Designing a minibinder against bacterial adenylyl-sulfate kinase

The target is a bacterial adenylyl-sulfate kinase, with this sequence: MVIWIIGLSGAGKTAIGREVCNQWKKSAPNTVLVDGDEIRAIVGQTKNPNSYTLAGRRANAERITKICSWLDNQDINVVCCILSIFPEMRATNREQFSEYFEVYVSVPMKNLIENDAKDLYAPAIEGNINNVVGIDIPFPEPVAADIIIKNATRSSTPKQIATKVLTAAGVIE

The binder starts from this sequence: MRLPFRRVRTRAERRRLAEIELEAARTGSYSPFGDPDVIDPFPDDDNSIVLRLTERQRARLARRR

The predicted pose of the binder on its target:
């Protein structure tokens, strides 16, 4: 089974995905986390500006999808954390994996800008950096997600949210 | 609201959701808020959560009336 966690930078997808993976492993030890930023680091692309262009993001998304398919074909559960900006790839995911559960971690852009912990959005708005999804690269919102989590207020912890995700996915009771 | 047991989508449901995704990308006009399959399963929680039901879950909820 693949749990696919979508969110803009700063939305909390990685923290939620780690907790989803940690809780799922308790009943299914054959469960792994595939985090988009970690995969970019493993392949030596974190500091390559070309990896953040629309074309570079497509290549990264294709790589992550192939890794998830390779694991899924070996009966390994995958928790995937990805920004995901390609609607055609989201559509393909629904038919290619053995089981697919799509999670959208939604945070309004104003809240991401206000809390800009990575110092990403302010420089992009000022024009000092480019290739920022939600600013100069469009973010096509996931309209067919299995669950949408509105994470603006952060009133629930990543652990509490992960339990709701796994319950909604039918993985735990 | 308690969720029905078992969350399994049929191949036809998966294809329908893929088509919804592609149509929304073409037109920019689809909203999940108005789809009868989309509910708030935890209305008392501080996080607003929106869940898309499976056909089986929808049928089970309809039978409990």
């Amino acid at each position: 089974m693949v749990i696919w966690i979508i969110g803009l930078s700063g939305a909390g997808k990685t923290a939620i995905g780690r907790e989803v993976c940690n809780q799922w492993k308790k009943s299914a030890p054959n469960t792994v986390l595939v985090d988009g930023d970690e995969i970019r680091a493993i392949v030596g692309q974190t500091k390559n500006p070309n990896s953040y262009t629309l074309a570079g993001r497509r290549a990264n998304a294709e790589r992550i999808t192939k890794i998830c398919s390779w694991l899924d074909n070996q009966d390994i559960n995958v928790v995937c954390c990805i920004l995901s900006i390609f609607p055609e790839m989201r559509a393909t995911n629904r038919e290619q994996f053995s089981e697919y559960f799509e999670v959208y971690v939604s945070v309004p852009m104003k809240n991401l800008i206000e809390n800009d912990a990575k110092d990403l959005y302010a420089p992009a708005i000022e024009g000092n950096i480019n290739n920022v999804v939600g600013i100069d690269i469009p973010f096509p919102e996931p309209v067919a997600a299995d669950i949408i989590i509105k994470n603006a207020t952060r009133s629930s912890t990543p652990k509490q949210i992960a339990t709701k995700v796994l319950t909604a996915a039918g993985v735990i009771e | 609201m308690r969720l029905p047991f078992r969350r399994v989508r049929t191949r036809a449901e998966r294809r329908r959701l893929a088509e919804i995704e592609l149509e929304a990308a073409r037109t920019g006009s689809y909203s999940p808020f108005g789809d009868p399959d989309v509910i708030d399963p935890f209305p008392d929680d501080d996080n607003s959560i929106v869940l898309r039901l499976t056909e089986r879950q929808r049928a089970r909820l309809a039978r409990r009336r």

Every structure and binding effect we discuss comes from prediction, and none from measurement.

Variant 1. Arg15→Lys in the binder is expected to leave affinity for the target about where it is. Arg15, in the binder's helix, forms a salt bridge with the target's Glu95, whereas lysine only grazes it. That bridge seems dispensable, and we keep the starting design.

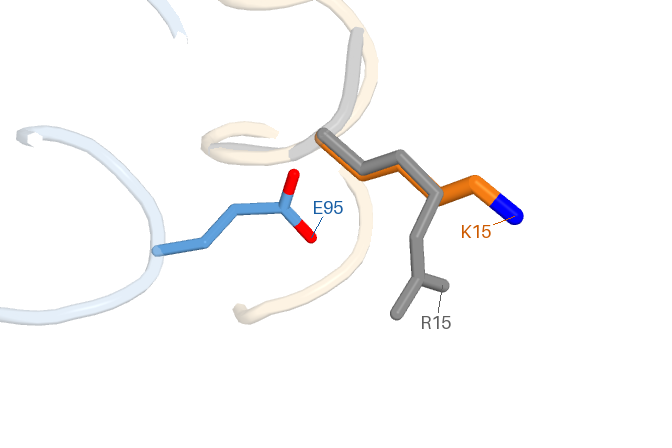
Arg15→Lys beside the target's Glu95, with the old side chain in gray, the new one in orange and target residues in blue. The close-ups each come from a single predicted structure, whose polar contacts are dashed; a bond that most other predictions lack is treated as absent in the text.

Variant 2. Taken together, Glu21→Ile/Tyr30→His appear to disfavor binding strongly in the prediction. The binder's helical Glu21 makes a salt bridge with the target's Arg90, and its loop residue Tyr30 rests on the target's Val143. The variant cannot be placed reliably. Isoleucine gives up the charge and histidine offers less hydrophobic surface, so either could be responsible.

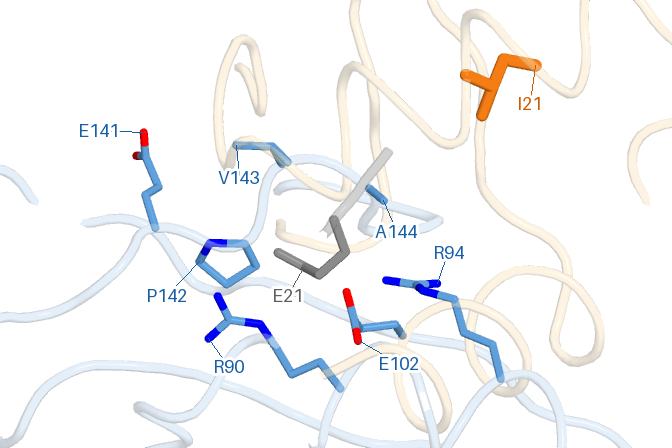
Glu21→Ile, laid onto the earlier design's pose, near the target's Arg90, Arg94, Glu102 and Val143.

Variant 3. For Asp46→Asn, the computed effect on binding is neutral. This binder loop residue only brushes the target's Ser155, with or without its charge, so it probably contributes little. The starting design remains the best design so far.

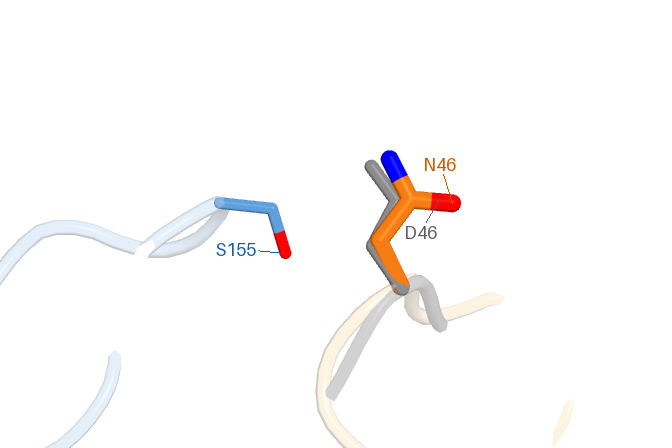
Asp46→Asn beside the target's Ser155.

Variant 4. Val8→Arg/Leu51→Val in the binder are expected to raise affinity. Val8, in a loop, has no lasting contact, but arginine lies against the target's Glu99 and forms a salt bridge. In the binder's strand, position 51 stays at the fringe of the target's Asp146 and Ile147. The new charge pair is a plausible source of the gain, although the binder's Arg7 loses its bridge to the target's Asp146 and neither replacement is tested alone. We carry both forward as the best design so far.

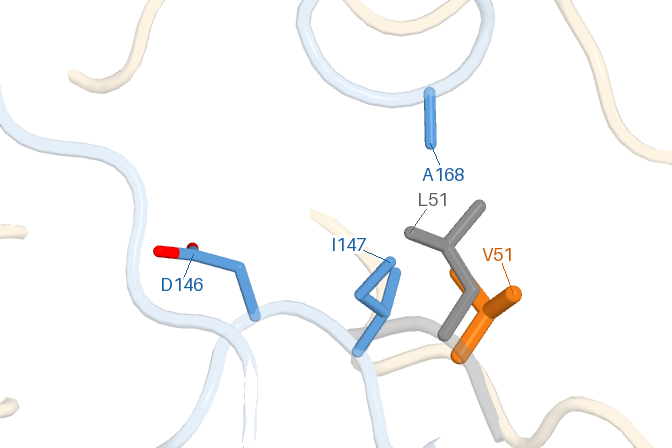
Leu51→Val with the target's Asp146, Ile147 and Ala168.

Variant 5. Taken on its own, Glu21→Leu is predicted to disfavor binding strongly. In the best design so far, the binder's Glu21 pairs with both Arg90 and Arg94 of the target. With leucine, no dependable binding mode emerges. We can infer that these arginines need an acidic partner, even with the target's Glu102 nearby, which also fits the earlier variant carrying isoleucine here.

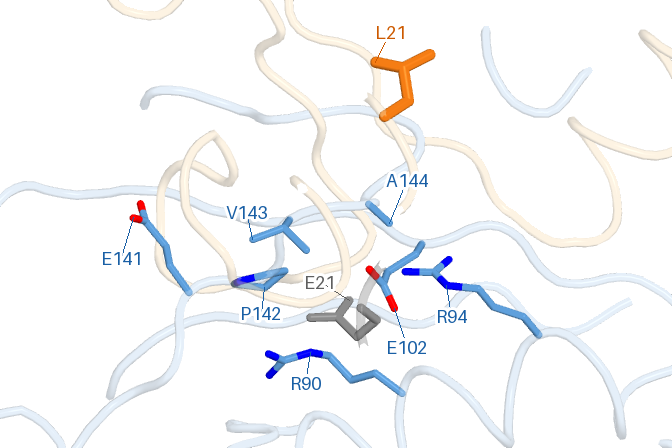
Glu21→Leu, laid onto the earlier design's pose, near the target's Arg90, Arg94 and Glu102.

Variant 6. For Arg8→Lys/Ala24→Met, the predicted effect on binding is very unfavorable. The binder's Lys8 keeps the salt bridge to the target's Glu99, and Met24, in the helix, still packs against the target's Val143. Elsewhere, the binder's Glu21 loses its bridge to Arg94. The bulkier methionine may nudge the helix out of place, but we cannot separate the two replacements.

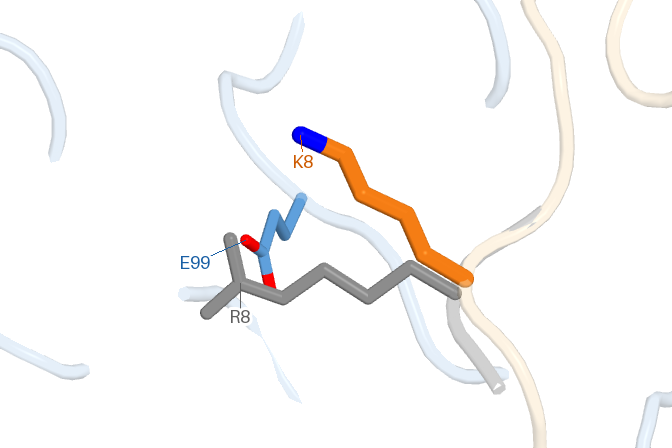
Arg8→Lys beside the target's Glu99.

Variant 7. Arg11→Tyr in the binder is expected to lower affinity. This helical arginine hardly reaches the target's Glu95, while tyrosine packs against it and makes a hydrogen bond. The local contacts look richer, so they do not explain the result. One possibility is that a positive charge is useful near this acidic residue even at a distance.

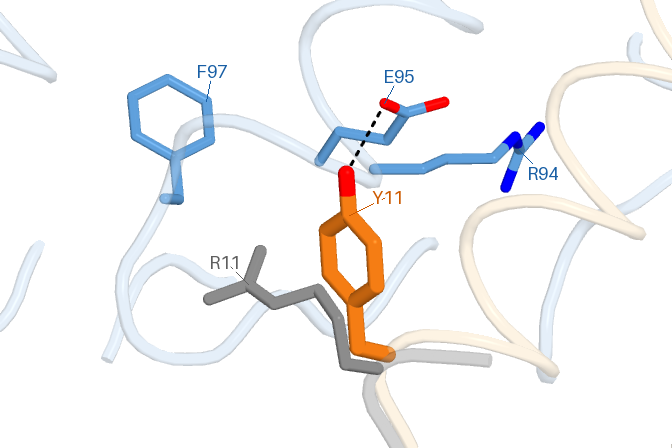
Arg11→Tyr with the target's Arg94, Glu95 and Phe97.

Variant 8. By itself, Leu17→Gln appears to disfavor binding in the model. Leu17, in the binder's helix, sits on the target's Ala144. Glutamine keeps that contact, adds packing on Arg94, and hydrogen-bonds to Asp146 and the Ala144 backbone. A polar group must shed water to enter an interface, and these bonds may not repay that cost.

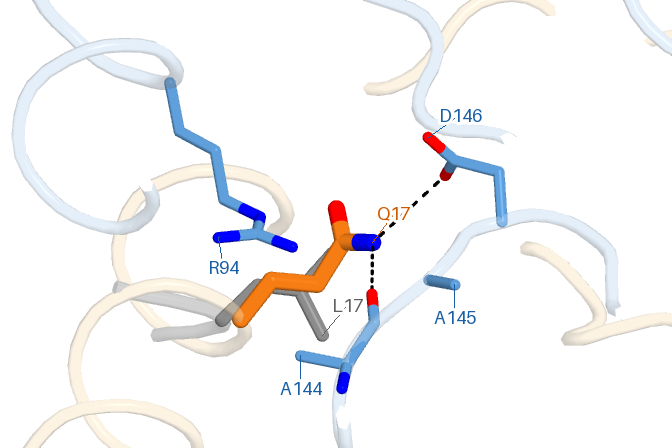
Leu17→Gln with the target's Arg94, Ala144, Ala145 and Asp146.

Variant 9. The computed verdict on Phe42→Leu/Ile49→Tyr is strongly unfavorable for binding. In a binder loop, Phe42 skims the target's Lys150, and leucine makes no lasting contact. In the strand, Ile49 packs against the target's Lys164, whereas tyrosine lies on Lys150 and pairs its backbone with Ile148. The binder's Asn47 now pairs with the Lys150 backbone. This suggests that the strand has slipped in register, though we cannot assign the loss to either replacement.

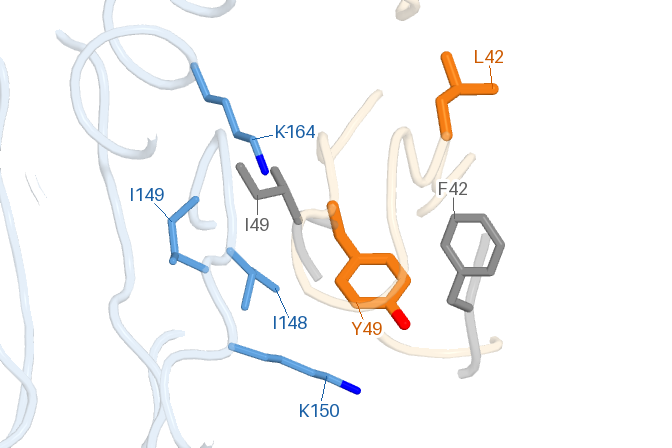
Phe42→Leu/Ile49→Tyr with the target's Ile148, Ile149, Lys150 and Lys164.

Variant 10. Ser31→Pro/Arg52→Phe in the binder are expected to lower affinity sharply. Both positions are in loops. Ser31 is only marginally in contact with the target's Val143, but Arg52 hydrogen-bonds to the Val143 backbone, packs against Asp146 and pairs with it backbone to backbone. The variant has no trustworthy placement. Phenylalanine lacks arginine's side-chain hydrogen-bond donors, and proline may also distort its loop.

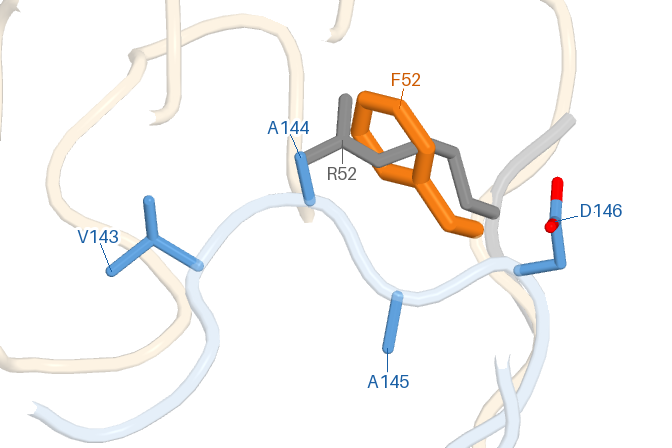
Arg52→Phe with the target's Val143, Ala144, Ala145 and Asp146.

Variant 11. As a pair, Arg9→Lys/Arg52→Asp are predicted to disfavor binding heavily. The binder's loop residue Arg9 forms a salt bridge with the target's Asp146, the same residue Arg52 lies against. Again the model settles on no convincing complex. Lysine preserves its charge, while aspartate would put one acid beside another, so position 52 is the likelier culprit, though it is not isolated here.

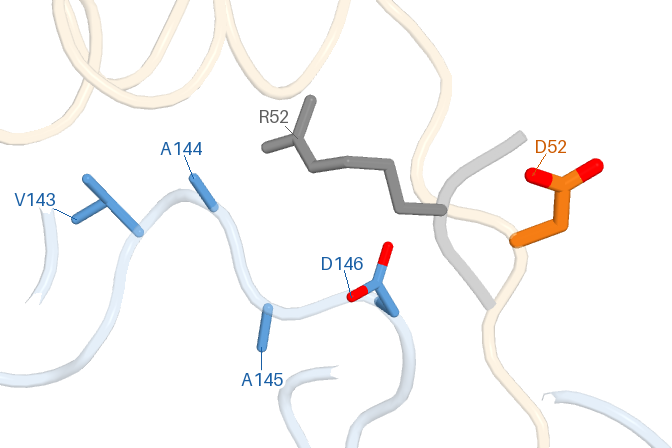
Arg52→Asp with the target's Val143, Ala144, Ala145 and Asp146.

Variant 12. For Ala18→Gly, the predicted effect on binding is neutral. The binder's helical Ala18 packs against the target's Ala91 and Arg94, and glycine scarcely reaches them. The methyl group seems to add little, and we keep the best design so far.

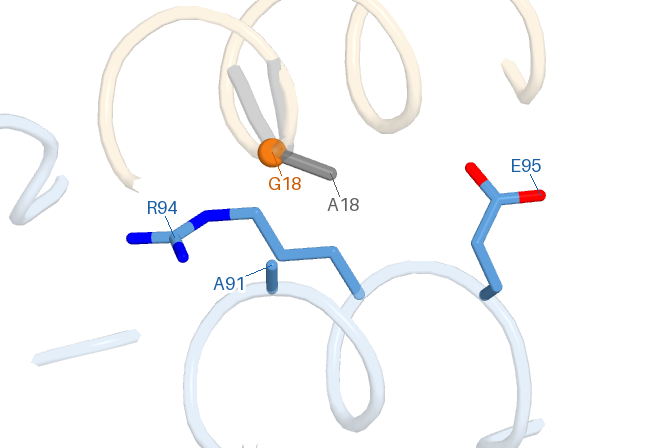
Ala18→Gly with the target's Ala91, Arg94 and Glu95.

Variant 13. Arg52→Ile in the binder is expected to reduce affinity greatly. Changing this position alone is enough to leave the model without a reliable complex. Like phenylalanine and aspartate, isoleucine has no side-chain donor to offer the backbone of the target's Val143, and no positive charge to set beside Asp146. The inference is that arginine anchors this end of the binder's strand.

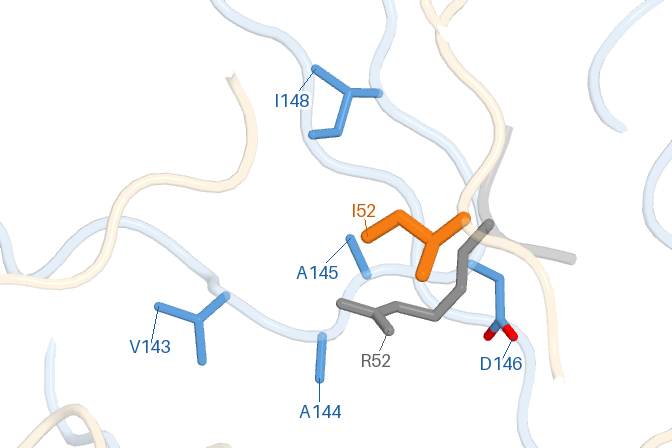
Arg52→Ile with the target's Val143 through Asp146 and Ile148.

Variant 14. Together, Arg15→Phe/Asn47→Ser appear strongly detrimental to predicted binding. In the best design so far, the binder's Arg15 rests on the target's Glu95, and its loop residue Asn47 hydrogen-bonds to the backbone of the target's Ala152, Thr153 and Arg154. The variant's position is left uncertain. Serine may be too short for that network, or phenylalanine may suit the acidic neighbor less well than lysine does.

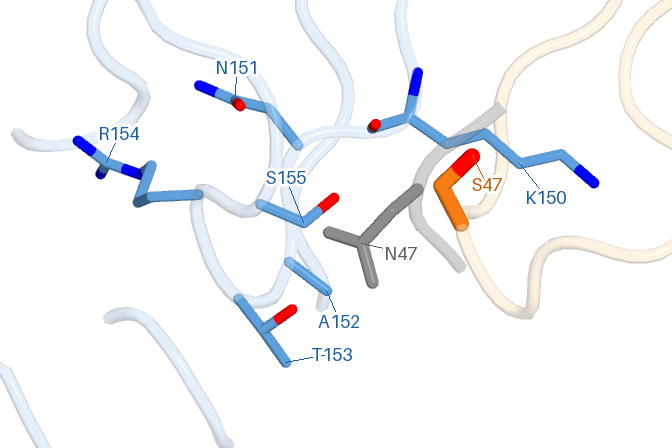
Asn47→Ser, laid onto the earlier design's pose, beside the target's Lys150 through Ser155.

Variant 15. For Ala18→Phe/Tyr30→Val, the computed effect on binding is highly unfavorable. The binder's Ala18 sits close against the target's Ala91 and Arg94, while Tyr30 spreads across the target's Pro87, Pro140, Glu141 and Val143. No credible arrangement is found for the variant. Phenylalanine could crowd the helix interface, and valine could leave much of the tyrosine's patch uncovered; their shares are unknown.

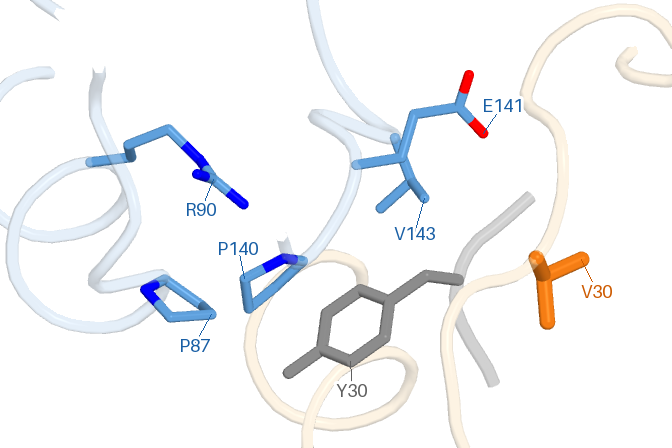
Tyr30→Val with the target's Pro87, Arg90, Pro140, Glu141 and Val143.

Variant 16. Ile49→His in the binder is expected to weaken affinity considerably. Histidine keeps the contact with the target's Lys164 and also reaches Ile147 and Ile149, while the binder's neighboring Val50 stops packing on Ile148. A polar ring probably suits this largely hydrophobic spot poorly. With the earlier tyrosine variant, it suggests a preference for a branched aliphatic side chain.

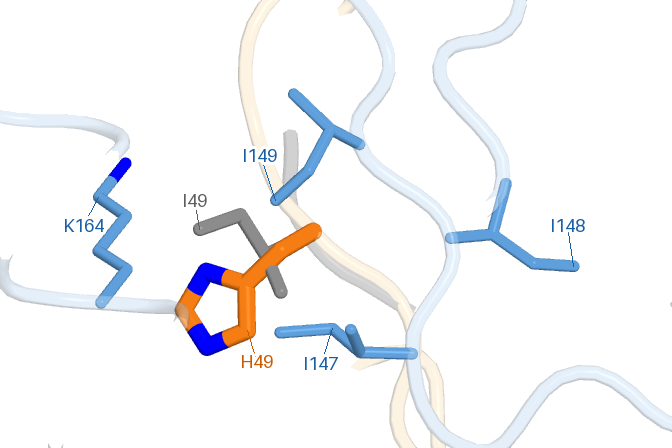
Ile49→His with the target's Ile147, Ile148, Ile149 and Lys164.

Variant 17. Taken on its own, Val50→Tyr is predicted to favor binding strongly. This binder strand position keeps its backbone hydrogen bonding with the target's Ile148, but its packing moves from Ile148 to Lys150. An aromatic ring can lie along the hydrocarbon part of a lysine, which may explain the gain. The binder's Met1, Leu3 and Arg6 also pick up contacts with the target's Thr167, Ala168 and Ala169, respectively. We carry this replacement forward.

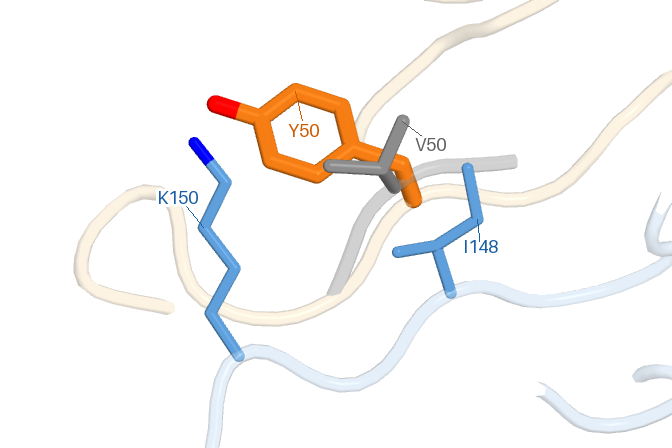
Val50→Tyr with the target's Ile148 and Lys150.

The best design overall carries Val8→Arg/Val50→Tyr/Leu51→Val. It has a confidently modelled interface and is predicted to bind far better than the starting design.

Its sequence is: MRLPFRRRRTRAERRRLAEIELEAARTGSYSPFGDPDVIDPFPDDDNSIYVRLTERQRARLARRR

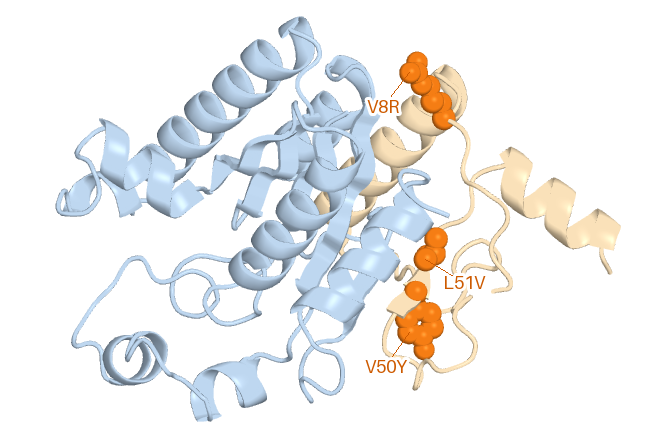
The final complex, with the target in pale blue, the binder in pale orange and the side chains that differ from the start as orange spheres.

So what does this target want? The predictions favor a binder strand paired with the backbone of the target's Asp146, Ile148 and Lys150. Along it, they favor isoleucine at binder position 49 against Ile147, Ile149 and Lys164, tyrosine at 50 against Lys150, and arginine at 52 reaching the Val143 backbone.

On the binder's helix, they favor glutamate at 21 for the target's Arg90 and Arg94, hydrophobic leucine at 17 over Ala144, and arginine rather than tyrosine at 11. A small residue at 18 is sufficient. Arginine at 8 facing the target's Glu99, valine at 51, alanine at 24 and tyrosine at 30 are also favored, although that evidence comes only from paired replacements.

The predictions argue against making binder positions 21 or 52 hydrophobic, and against glutamine at 17 or histidine at 49. They also warn against judging a replacement by its added contacts, since the variants at 11, 17 and 49 gain local contacts and are still expected to bind less well.